Mutating a minibinder against an HPt domain-containing protein

The target is an HPt domain-containing protein from Frigidibacter.

Target sequence: MIASRLSALRIRFLDVLEGRLTEVELLRDRLDMGDRSEESRVESVRAICFAAHKTLGVAATLGFADLGMLSQRVELAATDYLDRREPPTTARMVVALTDDMLDEMALILARAGR

Starting binder sequence: MEEELFYRYYDEEALDLAELFYENGGDFDAVFRAILGNPSYSNEDTYRLAEEEFARLIRFFERHPGLLRRLRARRRRQ

Backbone model:
């Protein structure tokens, strides 16, 4: 009963992940552009932070452990960037971690035939 | 609104996971043991993260009484 419900939830998570991959790729590309305003960079990092949090909140629980860990790293870095914590996190650092998370998303989807 | 706050940090699969918890009488250990039956949890760090994130989700609904019921009702009307 519980195990079959978890399997169904994993399948639904993969559907959500397909859309999230596309969304985060766009945000990551915007962040990586060199001539964007501070406001635009903050907006992109905030959106990436929310996407990473949504991913982390379920991925780790549903058995996508590596994605959970990578999503946590993205959320922490994005939060440090937005909060101006010391030592400073740069937009380049957020982009690099986001690329690691995106690579894992793509790998998961490929394994599932997506 | 609390509904908007939920969807800022979570999606529909999190709602289903929370429903599973409460349908099993709020028995965290029983549900989490079923979760751990997945072989992806091969080391302590991944195991701990899964436990922390599941607990975090449940605490979110504990802090917002009635929200789970309202979100379920909203889904049925779509």
């Amino acid at each position: 009963m519980i195990a079959s419900r978890l399997s169904a939830l994993r399948i639904r998570f993969l559907d959500v992940l397909e859309g999230r991959l596309t969304e985060v790729e766009l945000l990551r590309d915007r962040l990586d552009m060199g001539d964007r305003s501070e406001e635009s960079r903050v907006e992109s990092v905030r959106a990436i932070c929310f996407a990473a949090h949504k991913t982390l909140g379920v991925a780790a629980t549903l058995g996508f452990a590596d994605l959970g860990m990578l999503s946590q790293r993205v959320e922490l870095a994005a939060t440090d960037y937005l909060d101006r914590r010391e030592p400073p996190t740069t937009a380049r650092m957020v982009v690099a971690l986001t690329d690691d998370m995106l690579d894992e998303m793509a790998l998961i989807l490929a394994r599932a035939g997506r | 609104m609390e509904e908007e706050l939920f969807y800022r940090y979570y999606d529909e699969e999190a709602l289903d996971l929370a429903e599973l918890f409460y349908e099993n009488g709020g028995d965290f250990d029983a549900v989490f043991r079923a979760i751990l039956g997945n072989p992806s949890y091969s080391n302590e760090d991944t195991y701990r993260l899964a436990e922390e994130e599941f607990a975090r989700l449940i605490r979110f609904f504990e802090r917002h009484p009635g929200l789970l019921r309202r979100l379920r009702a909203r889904r049925r009307r779509q």

Every structure and outcome here is a computed prediction, and no binding has been measured.

Mutant 1. As for F54->P, the binder is predicted to bind far worse than the starting design, our first template. In the template, binder F54 sits in helix 4 and rests against target T61. The mutant cannot be placed reliably on the target. Proline removes the aromatic ring and lacks the backbone NH that a helix needs, so it probably damages both the contact and its support.

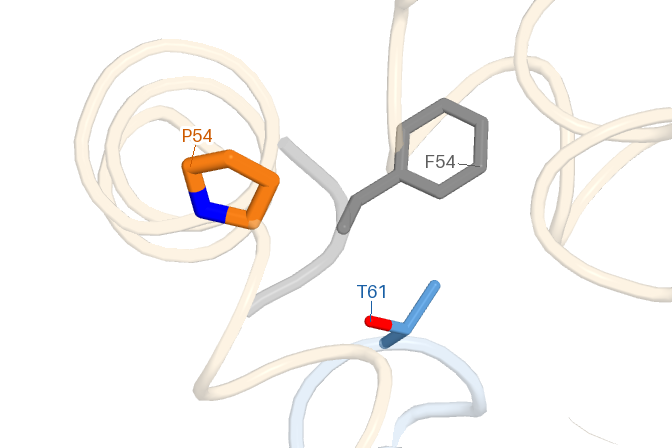
F54->P near target T61, laid onto the template's pose, with the old side chain gray, the new one orange and target residues blue. Throughout, dashed lines are the polar contacts of just the one model drawn; the text follows the consensus of the predictions, so the two can differ.

Mutant 2. Next comes R75->S, and the predicted call is no real change in binding. Binder R75, in helix 5, lies near target R12, another positive charge. Serine removes that pairing and forms no lasting contact of its own. Any repulsion here seems to cost little, and the template stays.

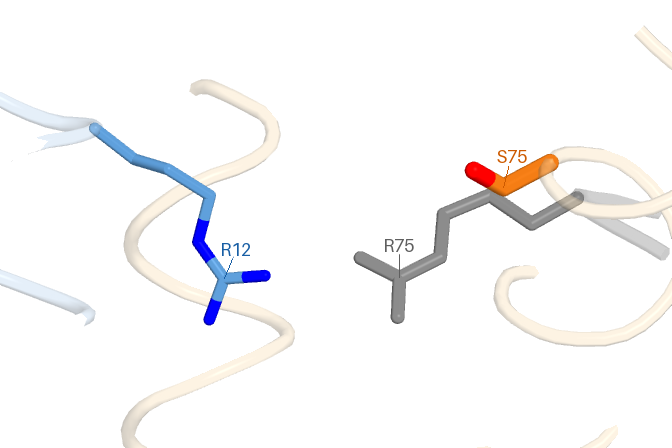
R75->S beside target R12.

Mutant 3. When Y9->Q + A34->M is applied, binding should weaken sharply. Binder Y9 in helix 1 lies against target F50 and H53, while binder A34 in helix 3 touches target I2. The mutant has no dependable pose. Glutamine cannot match tyrosine's broad face against two aromatic residues, although crowding by the longer methionine could also be responsible.

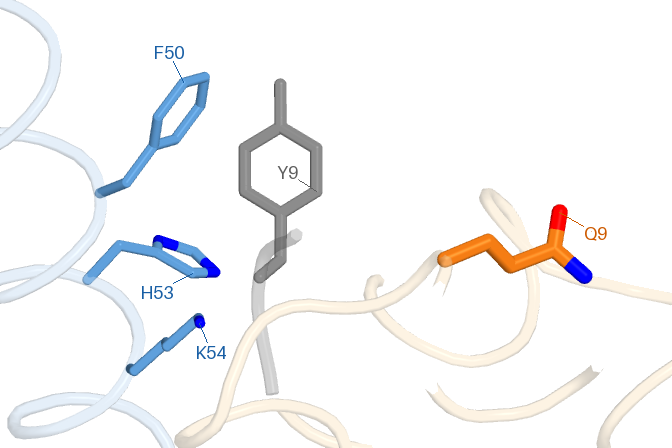
Y9->Q laid onto the template's pose, with target F50, H53 and K54.

Mutant 4. T46->E + E53->Q strengthens predicted binding and becomes the template. Both positions lie in binder helix 4. Q53 keeps the glutamate's contact with target L56, adds packing against target G68, and hydrogen bonds to the G68 backbone and to target Q72. An amide can donate hydrogen bonds where a carboxylate cannot, which may explain the gain. Binder E46 touches target A65 as threonine did, but brings a negative charge near target D66. Further away, binder Y9 and Y10 make new contacts with target H53. The improvement belongs to the pair, since neither mutation is tested alone.

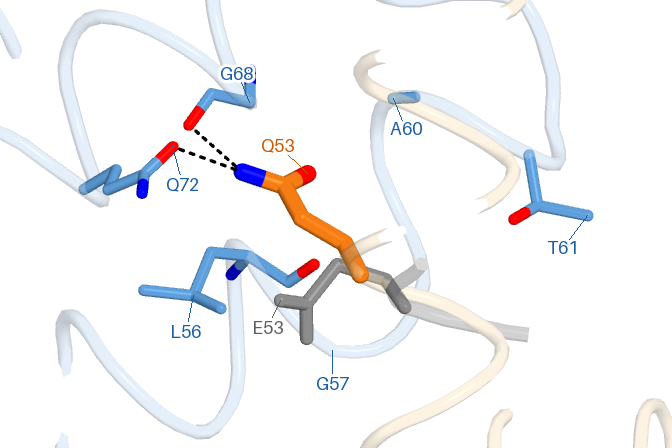
E53->Q among target L56, G57, A60, T61, G68 and Q72.

Mutant 5. The modelled outcome of P39->V is an improvement, and this mutant becomes the template. Binder P39, in the loop after helix 3, has no lasting contact with the target, whereas valine reaches target G63. Its neighbor N38 now packs against target A3 and L6, though binder I35 gives up contacts with target R10 and L62. Replacing the rigid proline may let the loop settle against this largely nonpolar surface.

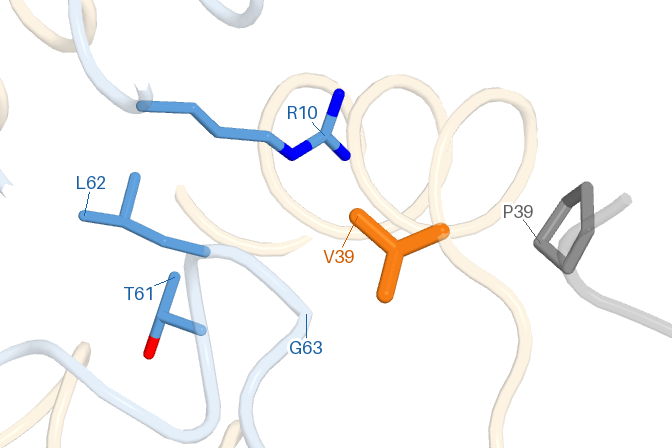
P39->V with target R10, T61, L62 and G63, the earlier binder laid onto the mutant's pose.

Mutant 6. As for Y9->E + N38->V, predicted binding ends up much worse. Binder Y9 covers target F50 and H53, and binder N38, at the end of helix 3, touches target A3 and L6 and shares a backbone hydrogen bond with target R10. No convincing complex emerges for the mutant. Losing the tyrosine ring is again a suspect, but branched valine may also fit poorly at the helix end.

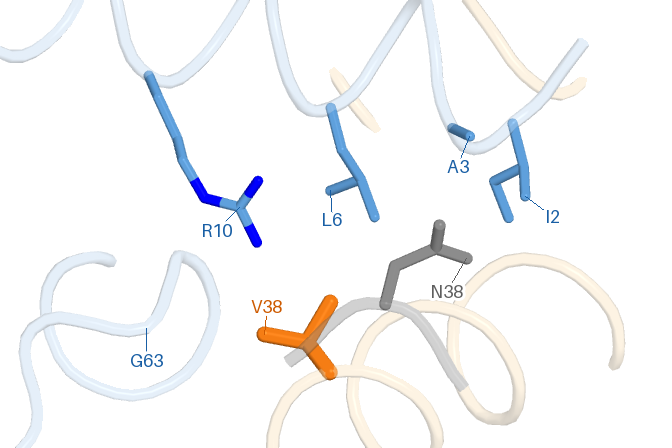
N38->V laid onto the template's pose, near target I2, A3, L6, R10 and G63.

Mutant 7. For L20->I + A34->K + L49->F, the predicted call is enhanced binding, and all three mutations enter the template. In binder helix 4, F49 keeps the leucine's contacts with target A60, G68 and M69, and trades target L56 for Q72. A flat ring plausibly suits the shallow surface left by alanine and glycine. In binder helix 2, I20 holds on to target I2 and R5 but lets go of L6 and L9. Binder K34 touches target I2 as alanine did. Elsewhere, binder Y10 meets target H53 and G57, and binder V39 now rests on target L62. The share due to each mutation is unknown.

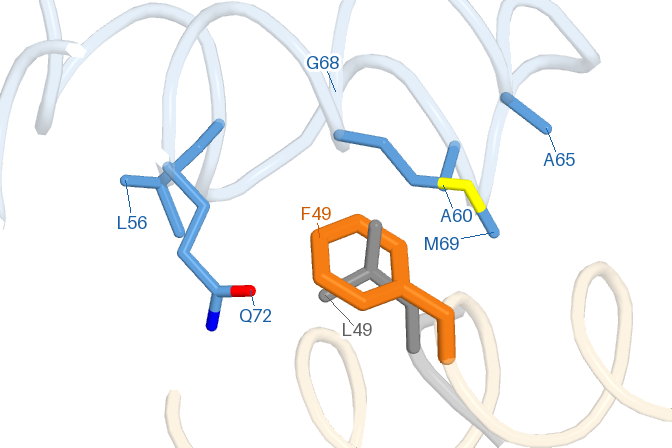
L49->F with target L56, A60, A65, G68, M69 and Q72.

Mutant 8. When N38->A is applied, binding should persist about unchanged, so the template keeps asparagine. Alanine still touches target A3 but loses the contact with target L6 and the hydrogen bond with target R10, while binder F49 picks up target L56. The asparagine side chain appears dispensable, which makes its loss alone an unlikely explanation for mutant 6.

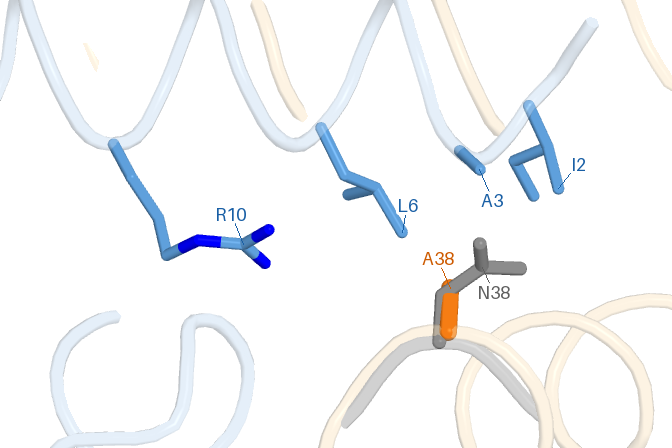
N38->A facing target I2, A3, L6 and R10.

Mutant 9. R8->P + E46->A greatly weakens predicted binding. Binder R8 leans on target F50, and binder E46 lies against target A65 and M69. The mutant's position on the target is too uncertain to read contacts from. Proline may distort helix 1 right beside Y9, and alanine offers less packing surface than glutamate. Either could contribute.

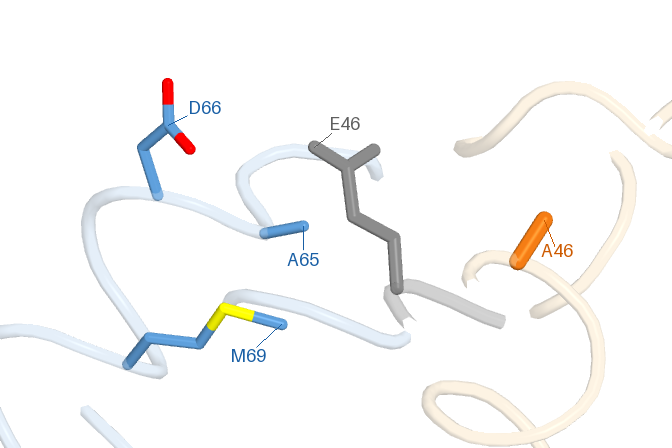
E46->A laid onto the template's pose, with target A65, D66 and M69.

Mutant 10. The expected outcome of R33->E + A55->G is essentially no change. Binder positions 33 in helix 3 and 55 in helix 4 make no steady contact with the target before or after. A charge reversal and a more flexible residue both seem tolerable there, but neither is kept.

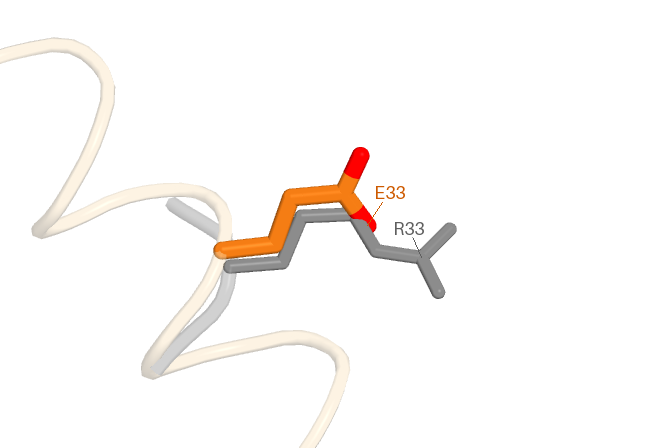
R33->E, with no target residue near enough to draw.

Mutant 11. As for S42->T + L68->F, the binder is predicted to bind about as well as before. Binder position 42, in a loop, and position 68, in helix 5, stay off the interface with either side chain. A salt bridge appears between binder E19 and target R5 without a clear benefit, and the template stands.

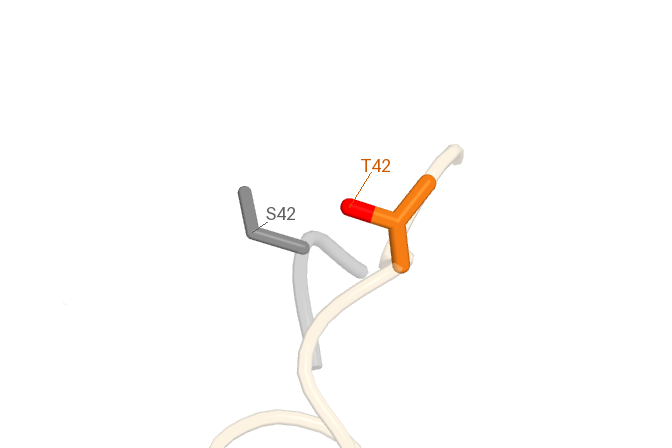
S42->T, with no target residue within drawing range.

Mutant 12. Turning to V39->D + E46->Q, the predicted call is reduced binding. Binder Q46 keeps its packing on target A65 and M69 and replaces the like-charge pairing with a hydrogen bond to target D66, which looks favorable. However, binder D39 loses the valine's contact with target L62, and binder N38 slips off target A3 and L6. A charge on this nonpolar loop contact is the likelier cause, and it could mask a benefit from glutamine.

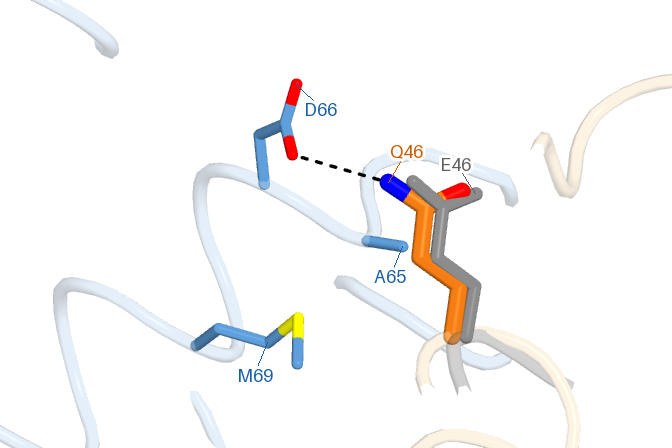
E46->Q with target A65, D66 and M69.

Mutant 13. When F49->D is applied, binding should weaken. The binder's phenylalanine spans target A60, G68, M69 and Q72, whereas aspartate only grazes A60. Binder E46 also loses target M69. This single mutation suggests that the patch needs a sizable hydrophobic side chain, which a short, charged one cannot replace.

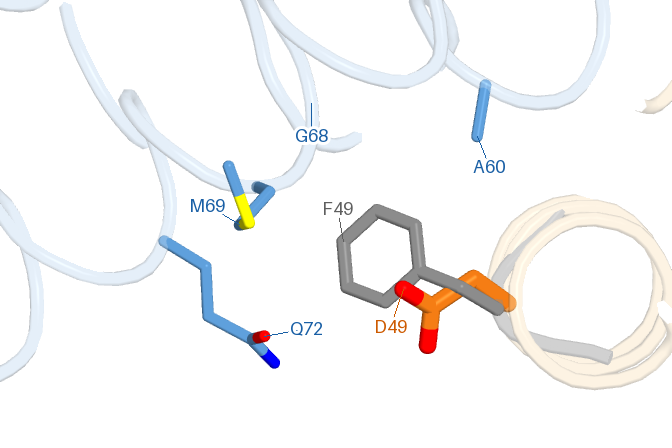
F49->D opposite target A60, G68, M69 and Q72.

Mutant 14. Y41->I lowers predicted affinity. Binder Y41 extends from the loop between helices 3 and 4, packs against target A60, and hydrogen bonds to the backbone of target A60 and T61. Isoleucine makes neither bond and only brushes A60. Being hydrophobic is apparently not enough here, as the site seems to use tyrosine's reach and hydroxyl group.

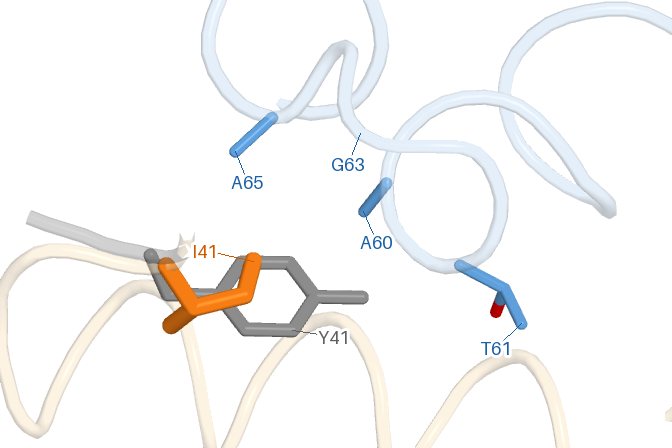
Y41->I with target A60, T61, G63 and A65.

Mutant 15. The computed outcome of N24->D + Q53->N is little change, and the template stays. Binder D24, in helix 2, touches target I2 just as asparagine does. The shorter N53 makes only glancing contact with target L56 and G57, and binder Y9 loses target F50. In this template, Q53 packs on L56 without the hydrogen bonds seen in mutant 4, which may be why shortening it matters so little.

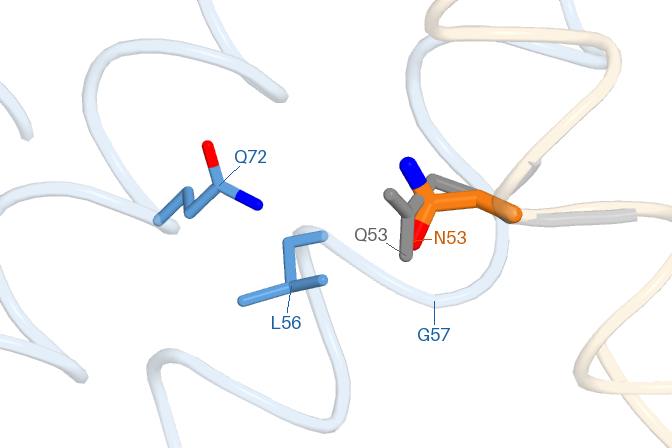
Q53->N near target L56, G57 and Q72.

Mutant 16. As for L17->Y + N38->H + R75->F, predicted binding ends up far worse. Binder L17 in helix 2 nestles among target L9, V58 and T61. Tyrosine keeps these contacts, adds target L6 and L62, and hydrogen bonds to T61. Yet binder I35 loses its packing on T61, and binder Y41 and A50 lose their hydrogen bonds to it. Binder H38 still touches target A3 and L6 but drops the bond with R10, and position 75 remains off the interface. The bulky tyrosine may be displacing its neighbors around T61, though it is not tested alone. A residue can gain contacts while the design as a whole suffers.

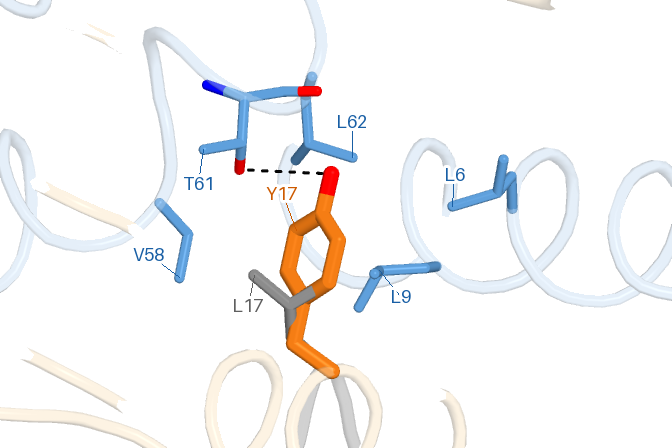
L17->Y among target L6, L9, V58, T61 and L62.

Mutant 17. For R70->A, the predicted call is no appreciable effect on binding. Neither side chain at this position in binder helix 5 engages the target steadily, so there is little to gain or lose. The template keeps arginine.

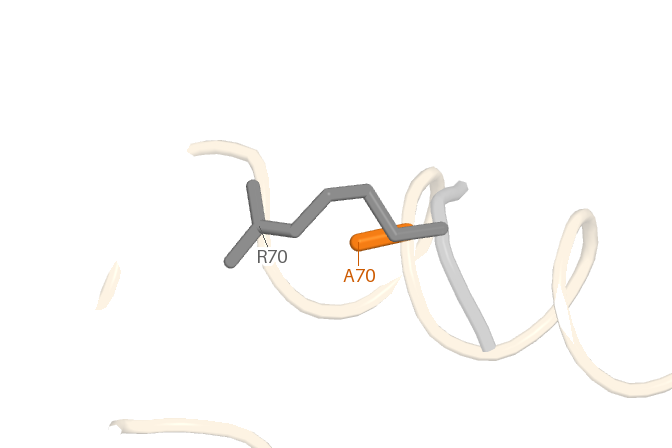
R70->A, with no target residue close enough to show.

Mutant 18. When E19->P + E23->K is applied, binding should weaken severely. In binder helix 2, E19 lightly touches target R5 and E23 forms a salt bridge with it. The mutant yields no trustworthy pose. Proline probably disrupts the helix, while lysine would turn attraction to R5 into repulsion, and the two effects cannot be separated.

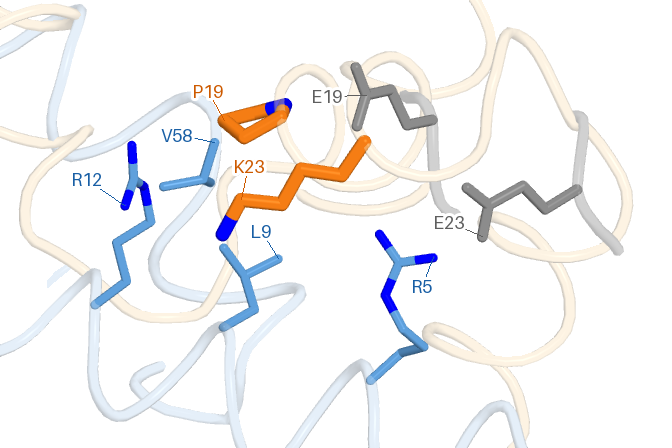
E19->P + E23->K laid onto the template's pose, with target R5, L9, R12 and V58.

Mutant 19. Y9->R + R56->P is predicted to weaken binding heavily. Binder R9 keeps the backbone hydrogen bond with target H53 but loses the tyrosine's packing on F50 and H53. Binder Y10 also comes away from target H53 and G57, and binder E13 from target F13. In binder helix 4, R56 only skims target H53 and L56, and proline loses even that. Loss of the ring and strain in the helix are both plausible causes.

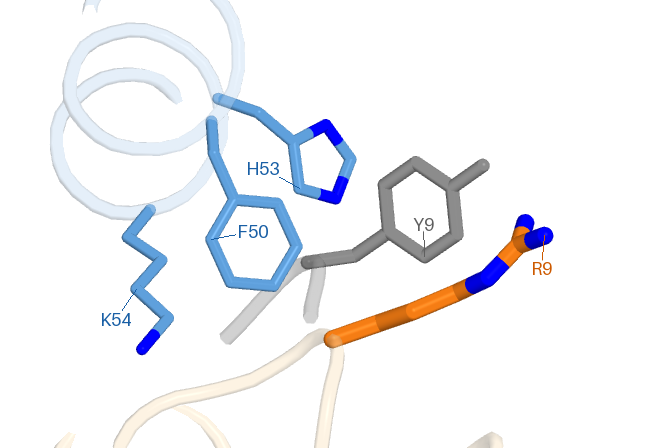
Y9->R with target F50, H53 and K54.

The best design overall is mutant 7, which carries L20->I + A34->K + P39->V + T46->E + L49->F + E53->Q. It has a confidently modelled interface and is predicted to bind far better than the starting design.

Final binder sequence: MEEELFYRYYDEEALDLAEIFYENGGDFDAVFRKILGNVSYSNEDEYRFAEEQFARLIRFFERHPGLLRRLRARRRRQ

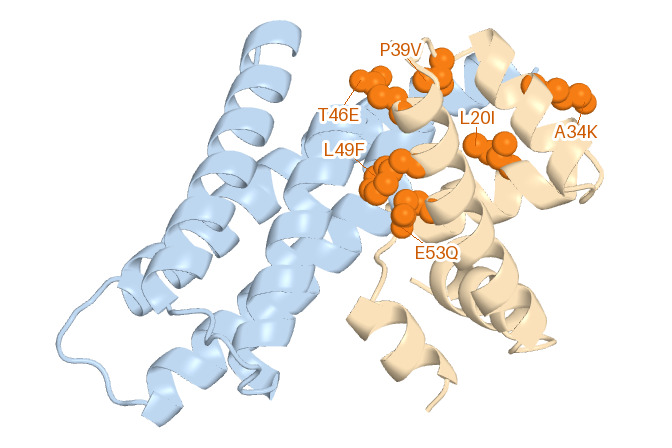
The final complex, with the target pale blue, the binder pale orange and the side chains that differ from the start as orange spheres.

The predictions favor a binder that covers the target's surface around A60 and T61 with well-fitted side chains. Single mutations give the clearest support: a large hydrophobic residue at binder position 49 over target A60, G68 and M69, tyrosine at 41 bonding to the target backbone, valine at 39 near target L62 and G63, and phenylalanine rather than proline at 54 against target T61.

Combined mutations suggest keeping leucine at binder position 17, a neutral amide at 53 and tyrosine at 9 against target F50 and H53. Every replacement of that tyrosine fares far worse, though always alongside another mutation. Acidic binder residues D11, E13, D16 and E23 complement target R20, R12 and R5, with only E23 probed, and never alone.

The predictions argue against proline within the binder's contacting helices, aspartate at its nonpolar contacts, and probably extra bulk near target T61 or positive charge facing target R5. Substitutions away from the interface, including those in binder helix 5, show no predicted benefit.